# Antibody variants against a Leptospira ArsR-family regulator

This site on an ArsR-family transcriptional regulator from Leptospira posed a largely polar problem. Lysines lay close to glutamates, and two strands joined by a serine–asparagine turn offered little hydrophobic surface beyond a valine and a phenylalanine. An antibody Fv had to compete with water for these groups while accommodating both kinds of charge.

Target sequence: MAAQKLDIKKTHLDSTIRGLKAVAHPDRLKILLHLSKKEHSVGELVDALGISQSAASQHLSKMKEAGYLGSKKVSNQVFYSIKDAKFKAFAKSLLQIFSR

Starting Fv: VH: EVQLVQSGAEVKKPGESLKISCKGSGYNFTESWIGWVRQMPGKGLEWMGIIDIKDLSERYSPSFQGQVTISADKSISTAYLQWSSLKASDTAMYYCARLLIETEDNVLDDYWGQGTLVTVSS VL: QSVLTQPPSVSGAPGQRVTISCTGSSSNFGPDQEVHWYQQLPGTAPKLLIYGNNKRHSGVPDRFSGSKSGTSASLAITGLQSEDEADYYCQSFDVSLDADVFGGGTKLTVL

Structure prediction before any mutation:
Amino acid sequence: MAAQKLDIKKTHLDSTIRGLKAVAHPDRLKILLHLSKKEHSVGELVDALGISQSAASQHLSKMKEAGYLGSKKVSNQVFYSIKDAKFKAFAKSLLQIFSR
Amino acid sequence: EVQLVQSGAEVKKPGESLKISCKGSGYNFTESWIGWVRQMPGKGLEWMGIIDIKDLSERYSPSFQGQVTISADKSISTAYLQWSSLKASDTAMYYCARLLIETEDNVLDDYWGQGTLVTVSS
Amino acid sequence: QSVLTQPPSVSGAPGQRVTISCTGSSSNFGPDQEVHWYQQLPGTAPKLLIYGNNKRHSGVPDRFSGSKSGTSASLAITGLQSEDEADYYCQSFDVSLDADVFGGGTKLTVL
Repeated sequence: MAAQKLDIKKTHLDSTIRGLKAVAHPDRLKILLHLSKKEHSVGELVDALGISQSAASQHLSKMKEAGYLGSKKVSNQVFYSIKDAKFKAFAKSLLQIFSR
Repeated sequence: EVQLVQSGAEVKKPGESLKISCKGSGYNFTESWIGWVRQMPGKGLEWMGIIDIKDLSERYSPSFQGQVTISADKSISTAYLQWSSLKASDTAMYYCARLLIETEDNVLDDYWGQGTLVTVSS
Repeated sequence: QSVLTQPPSVSGAPGQRVTISCTGSSSNFGPDQEVHWYQQLPGTAPKLLIYGNNKRHSGVPDRFSGSKSGTSASLAITGLQSEDEADYYCQSFDVSLDADVFGGGTKLTVL
């Protein structure tokens, strides 16, 4: 059996690092965990985290730019969700690994 | 075509219960959110609450929390607004509306029902 | 409490420009909160005119325009016509109330 060499392009490594940095924050991890359960409005996340709306919006924008989140506007209220089932699985794995 | 058809006008007495309906057709009702708006005679518009039809979760404006119940039945594409005990101050026009939804790729336009007039008097 | 403030009425002659103001607060006109404008013709359901501060809803003439700056928003109507006579409402989401809110409404009279 030959060991399989990792074939990681520089652009994939850079994007992976940006993705990891996007959740390397207490509030953004909390956002990721809340959104792993269901979609939430900005107001619901503000209430859950106990932070300002401005801070919540900045965190959500950063996580969306990194590809974790999708958004929709319902009337003039914004809702966020995890874009892909793989990101939900990632969130759950993080909890299982580090919350022992 | 897209339609929201509300149930007919109601004349009721204080203390009676009431459930009015809003039936959607011509689109995928499950992918929409329905809101209810009150307009008292000669007054402005007031949001009462909204419901996400997909998961049936409801959200109420504070002044209407505990005063009405918003619900829906997906199988017949119908949303509801109901009171357990009407008051004279509930006399108003009630509109249902499919809410505007904007995603990165799509826009689902808003649509308003024709209104249901509820009159509560002795 | 006191949420969105609109003048109770405005008037203008045919062909003129009128503006309808809407004043909010940091809890409903913050940088991430958008303003919608609705028109209600007498005896009819409201209809969406402007969404996302300044985007015209489909079928709305380009003589209608919206803007938002700070805690204020404005609906402008140019080339005023008699069919523009209606009630106009601004709307936003208030984070303190966790609810959508309407302004009190403005009756536009065409002279």

All structures, and all judgments of stronger, weaker or unchanged binding, were computed rather than measured. Binder residues are marked HC (heavy chain) or LC (light chain), and unmarked residues belong to the target. Numbering is sequential along each chain. Each trial was built on and compared with the incumbent, the best design up to that point.

## Trial 1: HC E104Q and LC S92N/F93T

HC E104Q with LC S92N/F93T merited a look because it sharply impaired predicted binding. In the starting design, HC E104 formed a salt bridge with K64, LC F93 rested against N76 and Q77, and LC S92 grazed N76. The variant could not be placed reliably, so its contacts were unknown.

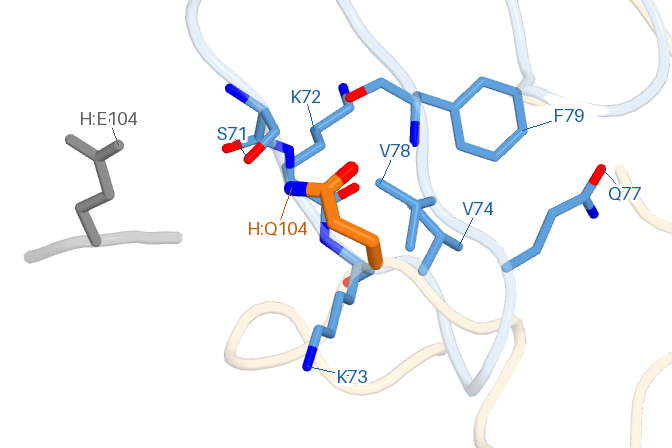
HC E104Q overlaid on the earlier pose near K72, K73 and V74, with the old side chain gray, the new one orange and target residues blue. The close-ups each come from a single predicted structure, whose polar contacts are dashed; a bond that most other predictions lack is treated as absent in the text.

## Trial 2: LC D100L

The predicted consequence of LC D100L was a gain in binding, making it the incumbent. The aspartate in CDR-L3 had hardly reached N76, whereas leucine packed against both S75 and N76. A nonpolar side chain probably covered this turn without the cost of stripping water from a charge.

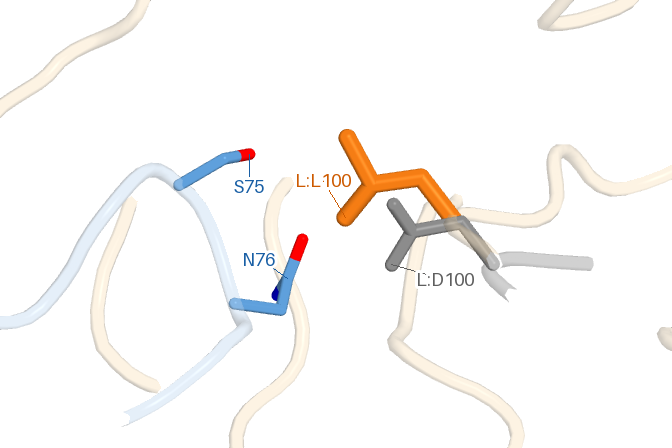
LC D100L beside target S75 and N76.

## Trial 3: HC E102M/E104D and LC F93T

After HC E102M/E104D with LC F93T, modelled binding moved steeply downward. HC E102 had lain against K73 and paired with its backbone, HC E104 had bridged to K64, and LC F93 had covered N76 and Q77. No dependable pose emerged, and no single mutation could be blamed.

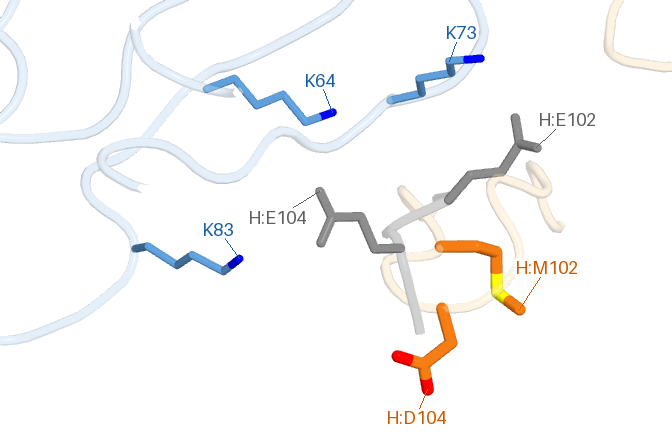
HC E102M/E104D overlaid on the earlier pose, with target K64, K73 and K83.

## Trial 4: HC L100I and LC E34D/F93L

HC L100I with LC E34D/F93L was expected to raise affinity, and all three mutations were carried forward. HC I100 kept the backbone hydrogen bond to S75, LC D34 kept the K73 salt bridge without the earlier packing, and LC L93 still met N76 and Q77. Elsewhere, LC D98 gained contacts with G43 and Q77, while CDR-H3 lost packing against K72. These mixed changes did not single out a cause.

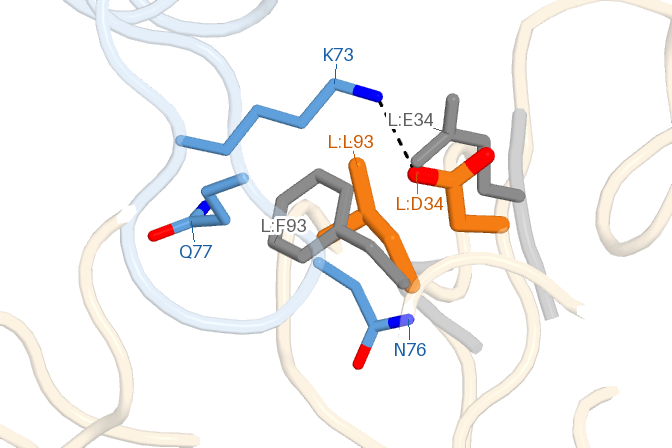
LC E34D/F93L with target K73, N76 and Q77.

## Trial 5: LC L100N

Against the incumbent, the computed outcome of LC L100N was negative. Asparagine exchanged leucine's packing against S75 and N76 for a hydrogen bond to S75, and LC L93 lost its contact with N76. Although the turn was polar, nonpolar cover apparently served better here than either asparagine or aspartate.

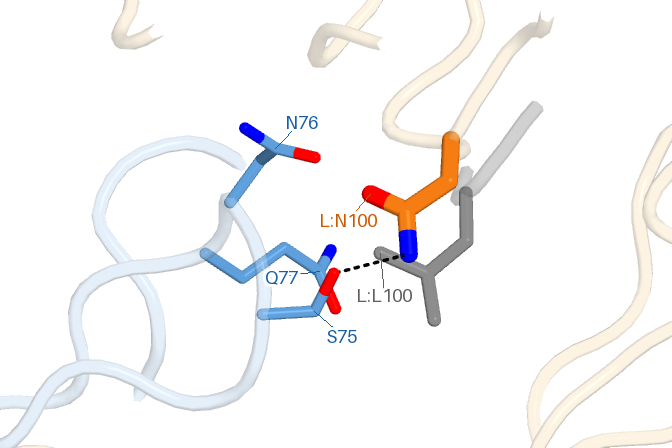
LC L100N with target S75, N76 and Q77.

## Trial 6: LC D34Y

LC D34Y was of interest because it weakened predicted binding. Tyrosine lay along K73 and hydrogen-bonded to it, but the salt bridge was gone and LC K55 now sat near that same positive charge. LC D98 also lost its bond to Q77. This suggested that K73 was better met by an acid.

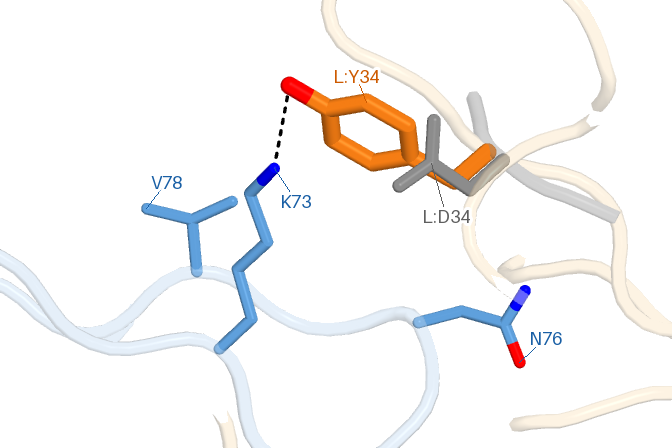
LC D34Y with target K73, N76 and V78.

## Trial 7: HC I100A/E104M and LC L93F

HC I100A/E104M with LC L93F brought a large predicted loss. In the incumbent, HC I100 paired with the S75 backbone, LC L93 contacted N76 and Q77, and HC E104 only brushed K64. Without a trustworthy pose for the variant, the cause remained unresolved.

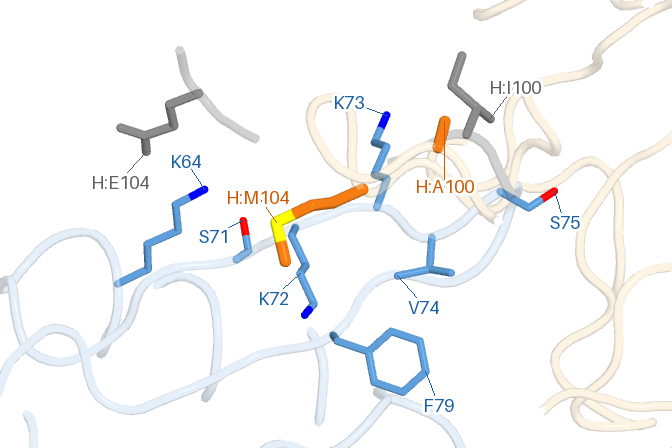
HC I100A/E104M overlaid on the earlier pose, with target K64 and S71 through S75.

## Trial 8: LC L93F/D98N/L100D

With LC L93F/D98N/L100D, modelled binding fell far below the incumbent's. LC F93 retained Q77 but not N76, LC N98 let go of G43 and Q77, and LC D100 scarcely reached the turn. HC R59 also lost E44 and F79. A looser CDR-L3 grip plausibly contributed, though the mutations' shares could not be separated.

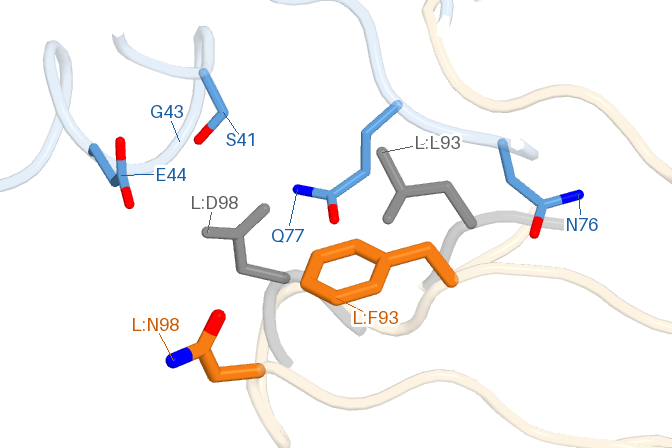
LC L93F/D98N with target G43, N76 and Q77.

## Trial 9: HC R59G/E102R and LC S92T

HC R59G/E102R with LC S92T was expected to lower affinity greatly. Glycine removed the side chain that had bridged to E44 and leaned on F79, while HC E102R put a positive residue at a position that had contacted K73. LC S92 had only skimmed N76. Either HC mutation could have hurt, but there was no reliable pose to check.

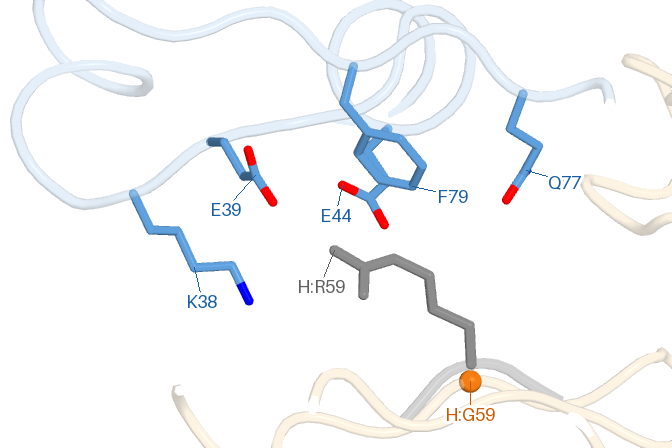
HC R59G overlaid on the earlier pose, with target K38, E39, E44 and F79.

## Trial 10: HC S57V

The computed outcome of HC S57V was positive, and it became the incumbent. Serine and valine alike made only marginal contact with K38, so direct contacts did not explain the gain. Elsewhere, HC I101 regained packing against K72 and LC H36 a hydrogen bond to N76, while HC E102 lost packing against K73.

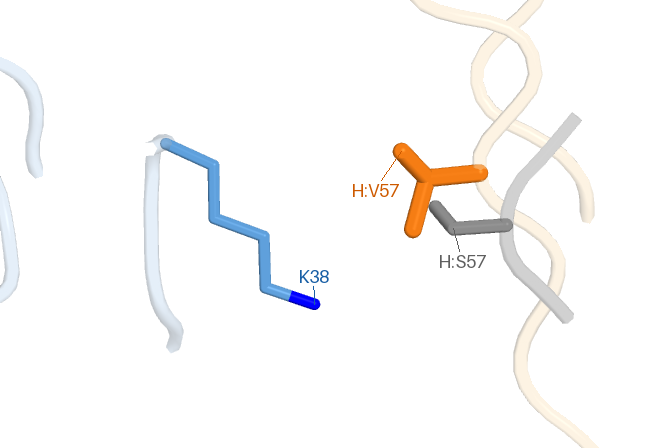
HC S57V beside target K38.

## Trial 11: HC D52R/R59N and LC Q91S

HC D52R/R59N with LC Q91S deserved notice because it severely impaired predicted binding. HC D52 had sat near the like-charged E39, HC R59 had engaged E39, E44 and F79, and LC Q91 had hydrogen-bonded to S75 and N76. Any relief of repulsion was apparently outweighed, although the new contacts could not be established.

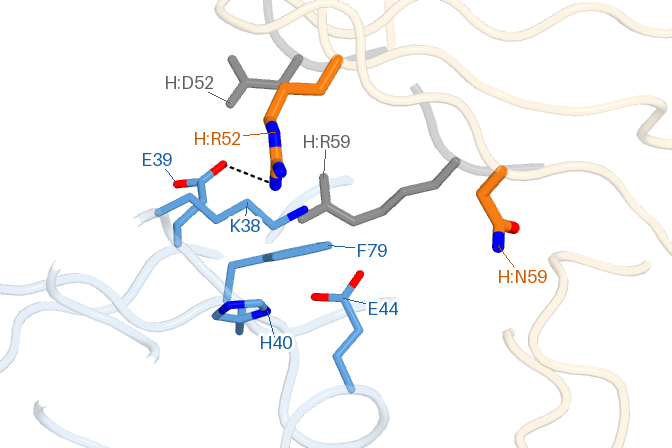
HC D52R/R59N with target E39, E44 and F79.

## Trial 12: HC R59Y and LC Q91S/D98Y

For HC R59Y with LC Q91S/D98Y, the modelled consequence was a large loss. HC Y59 kept packing against E44 and F79 but replaced the salt bridge with a hydrogen bond. The shorter LC S91 lost the bonds to the turn, and LC Y98 bonded to Q53 instead of S41 and Q77. Packing seemingly could not compensate for the lost polar contacts.

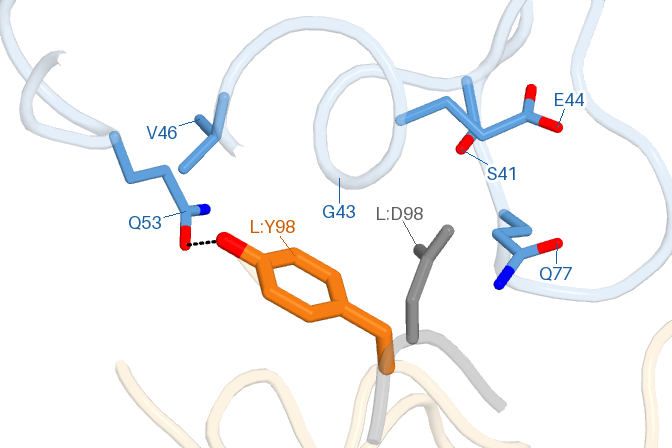
LC D98Y with target S41, G43, Q53 and Q77.

## Trial 13: HC L99Y/I100L and LC D98Q

Following HC L99Y/I100L with LC D98Q, predicted binding dropped sharply. HC L99 had rested on V74, HC I100 had paired with S75, and LC D98 had bonded to S41 and Q77. Crowding at V74 or loss of the aspartate's bonds was conceivable, but the variant's placement was too uncertain to tell.

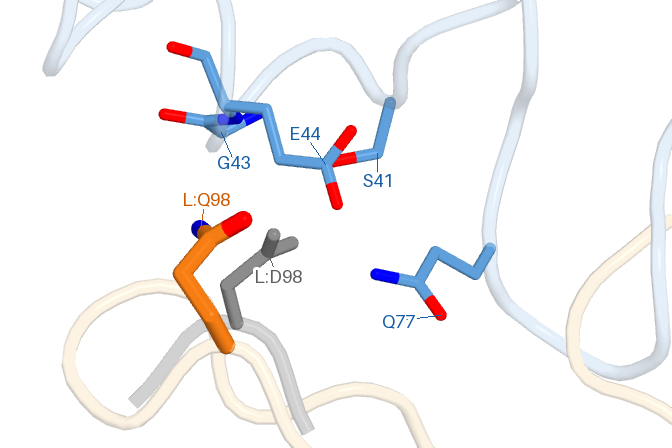
LC D98Q overlaid on the earlier pose, with target S41, G43, E44 and Q77.

## Trial 14: LC D98A

LC D98A was expected to lower affinity. Alanine made no persistent contact, giving up the hydrogen bonds to S41 and Q77 and the packing against G43, while LC L93 slipped off N76. The aspartate's contacts appeared to outweigh any repulsion from nearby E44.

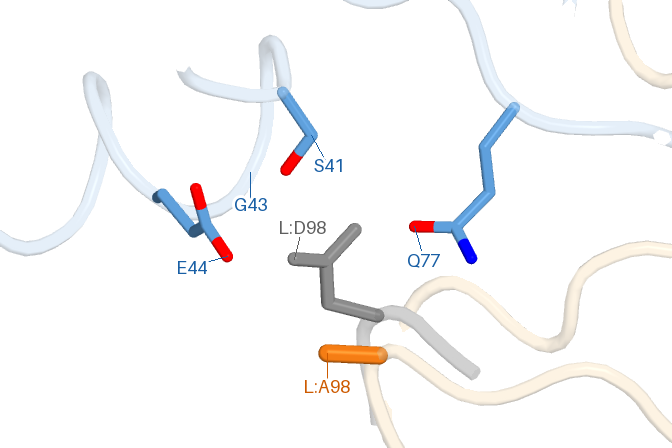
LC D98A with target S41, G43, E44 and Q77.

## Trial 15: HC R59K

Computed against the incumbent, HC R59K came out negative for binding. Arginine had bridged to E44, bonded to the E39 backbone and lain against F79, whereas lysine merely grazed Q77. Positive charge alone seemed insufficient, probably because arginine's flat guanidinium group reaches farther and can serve several partners at once.

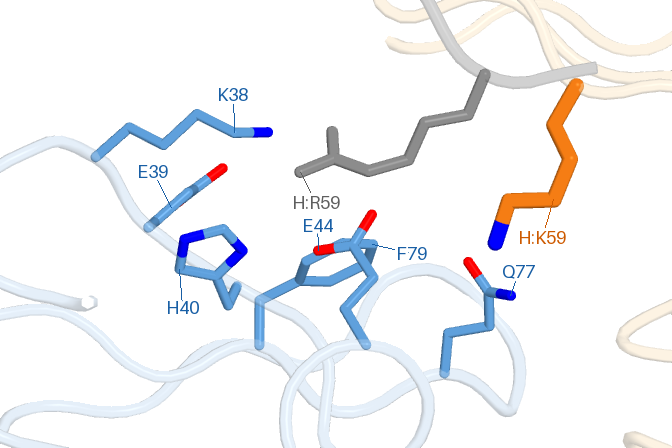
HC R59K with target E39, E44, Q77 and F79.

## Trial 16: LC D34E

LC D34E was informative because it left predicted binding about the same, and the incumbent stayed. Glutamate kept the K73 salt bridge and the backbone hydrogen bond to N76, though another bond to N76 was lost. Charge appeared to matter more than length here.

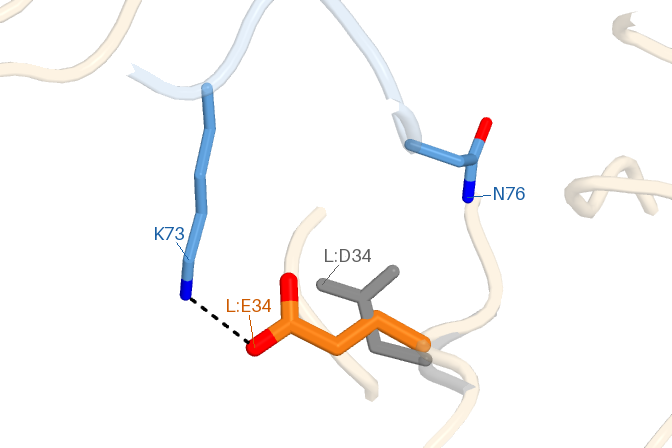
LC D34E with target K73 and N76.

## Trial 17: HC I100L

HC I100L made no appreciable difference to modelled binding and was not retained. Both residues formed the same backbone hydrogen bond with S75, which plausibly explained why side-chain branching mattered little.

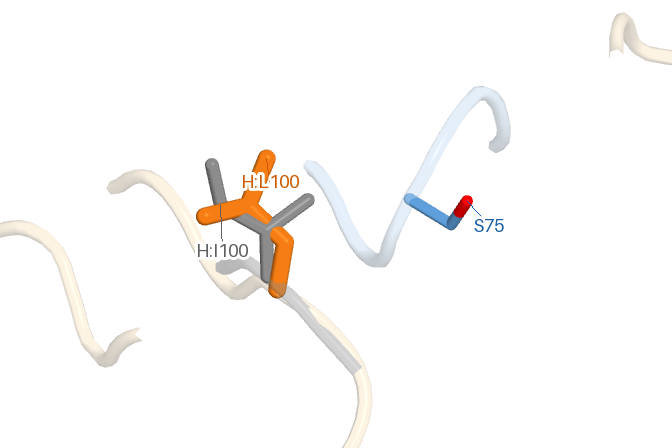
HC I100L beside target S75.

## The final design and what the predictions favored

The best design was the incumbent from trial 10, carrying HC S57V/L100I and LC E34D/F93L/D100L. It ranked far above the start in predicted binding, with a confidently modelled interface.

Final Fv: VH: EVQLVQSGAEVKKPGESLKISCKGSGYNFTESWIGWVRQMPGKGLEWMGIIDIKDLVERYSPSFQGQVTISADKSISTAYLQWSSLKASDTAMYYCARLIIETEDNVLDDYWGQGTLVTVSS VL: QSVLTQPPSVSGAPGQRVTISCTGSSSNFGPDQDVHWYQQLPGTAPKLLIYGNNKRHSGVPDRFSGSKSGTSASLAITGLQSEDEADYYCQSLDVSLDALVFGGGTKLTVL

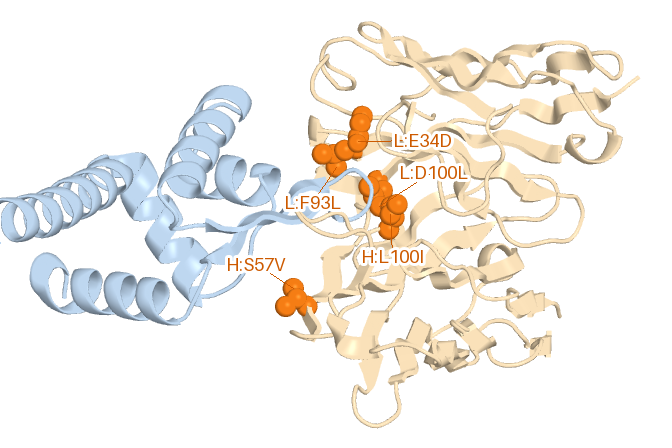
The whole final complex, with the target pale blue, the binder pale orange and side chains that differ from the start as orange spheres.

The modelled interface centered on the target's strand and turn from K72 to Q77. HC I100 and HC E102 paired with its backbone, while HC W33, HC L99 and HC I101 supplied hydrophobic cover for V74. LC H36 and LC Q91 hydrogen-bonded to the turn, though neither was tested alone.

The predictions favored leucine at LC 100 against S75 and N76, either acid at LC 34 opposite K73, aspartate at LC 98 for S41 and Q77, and arginine at HC 59 for E39, E44 and F79. Valine was preferred to serine at HC 57 for unclear reasons, and HC 100 accepted leucine or isoleucine. Leucine at LC 93 was the likeliest source of the gain in trial 4, since reversing either companion mutation changed little, but it was never isolated.

The predictions argued against small polar residues at LC 100, tyrosine at LC 34, alanine at LC 98 and even lysine at HC 59. Every combination that altered HC E102 or HC E104 also fared badly, although the accompanying mutations left the needs of those positions unsettled.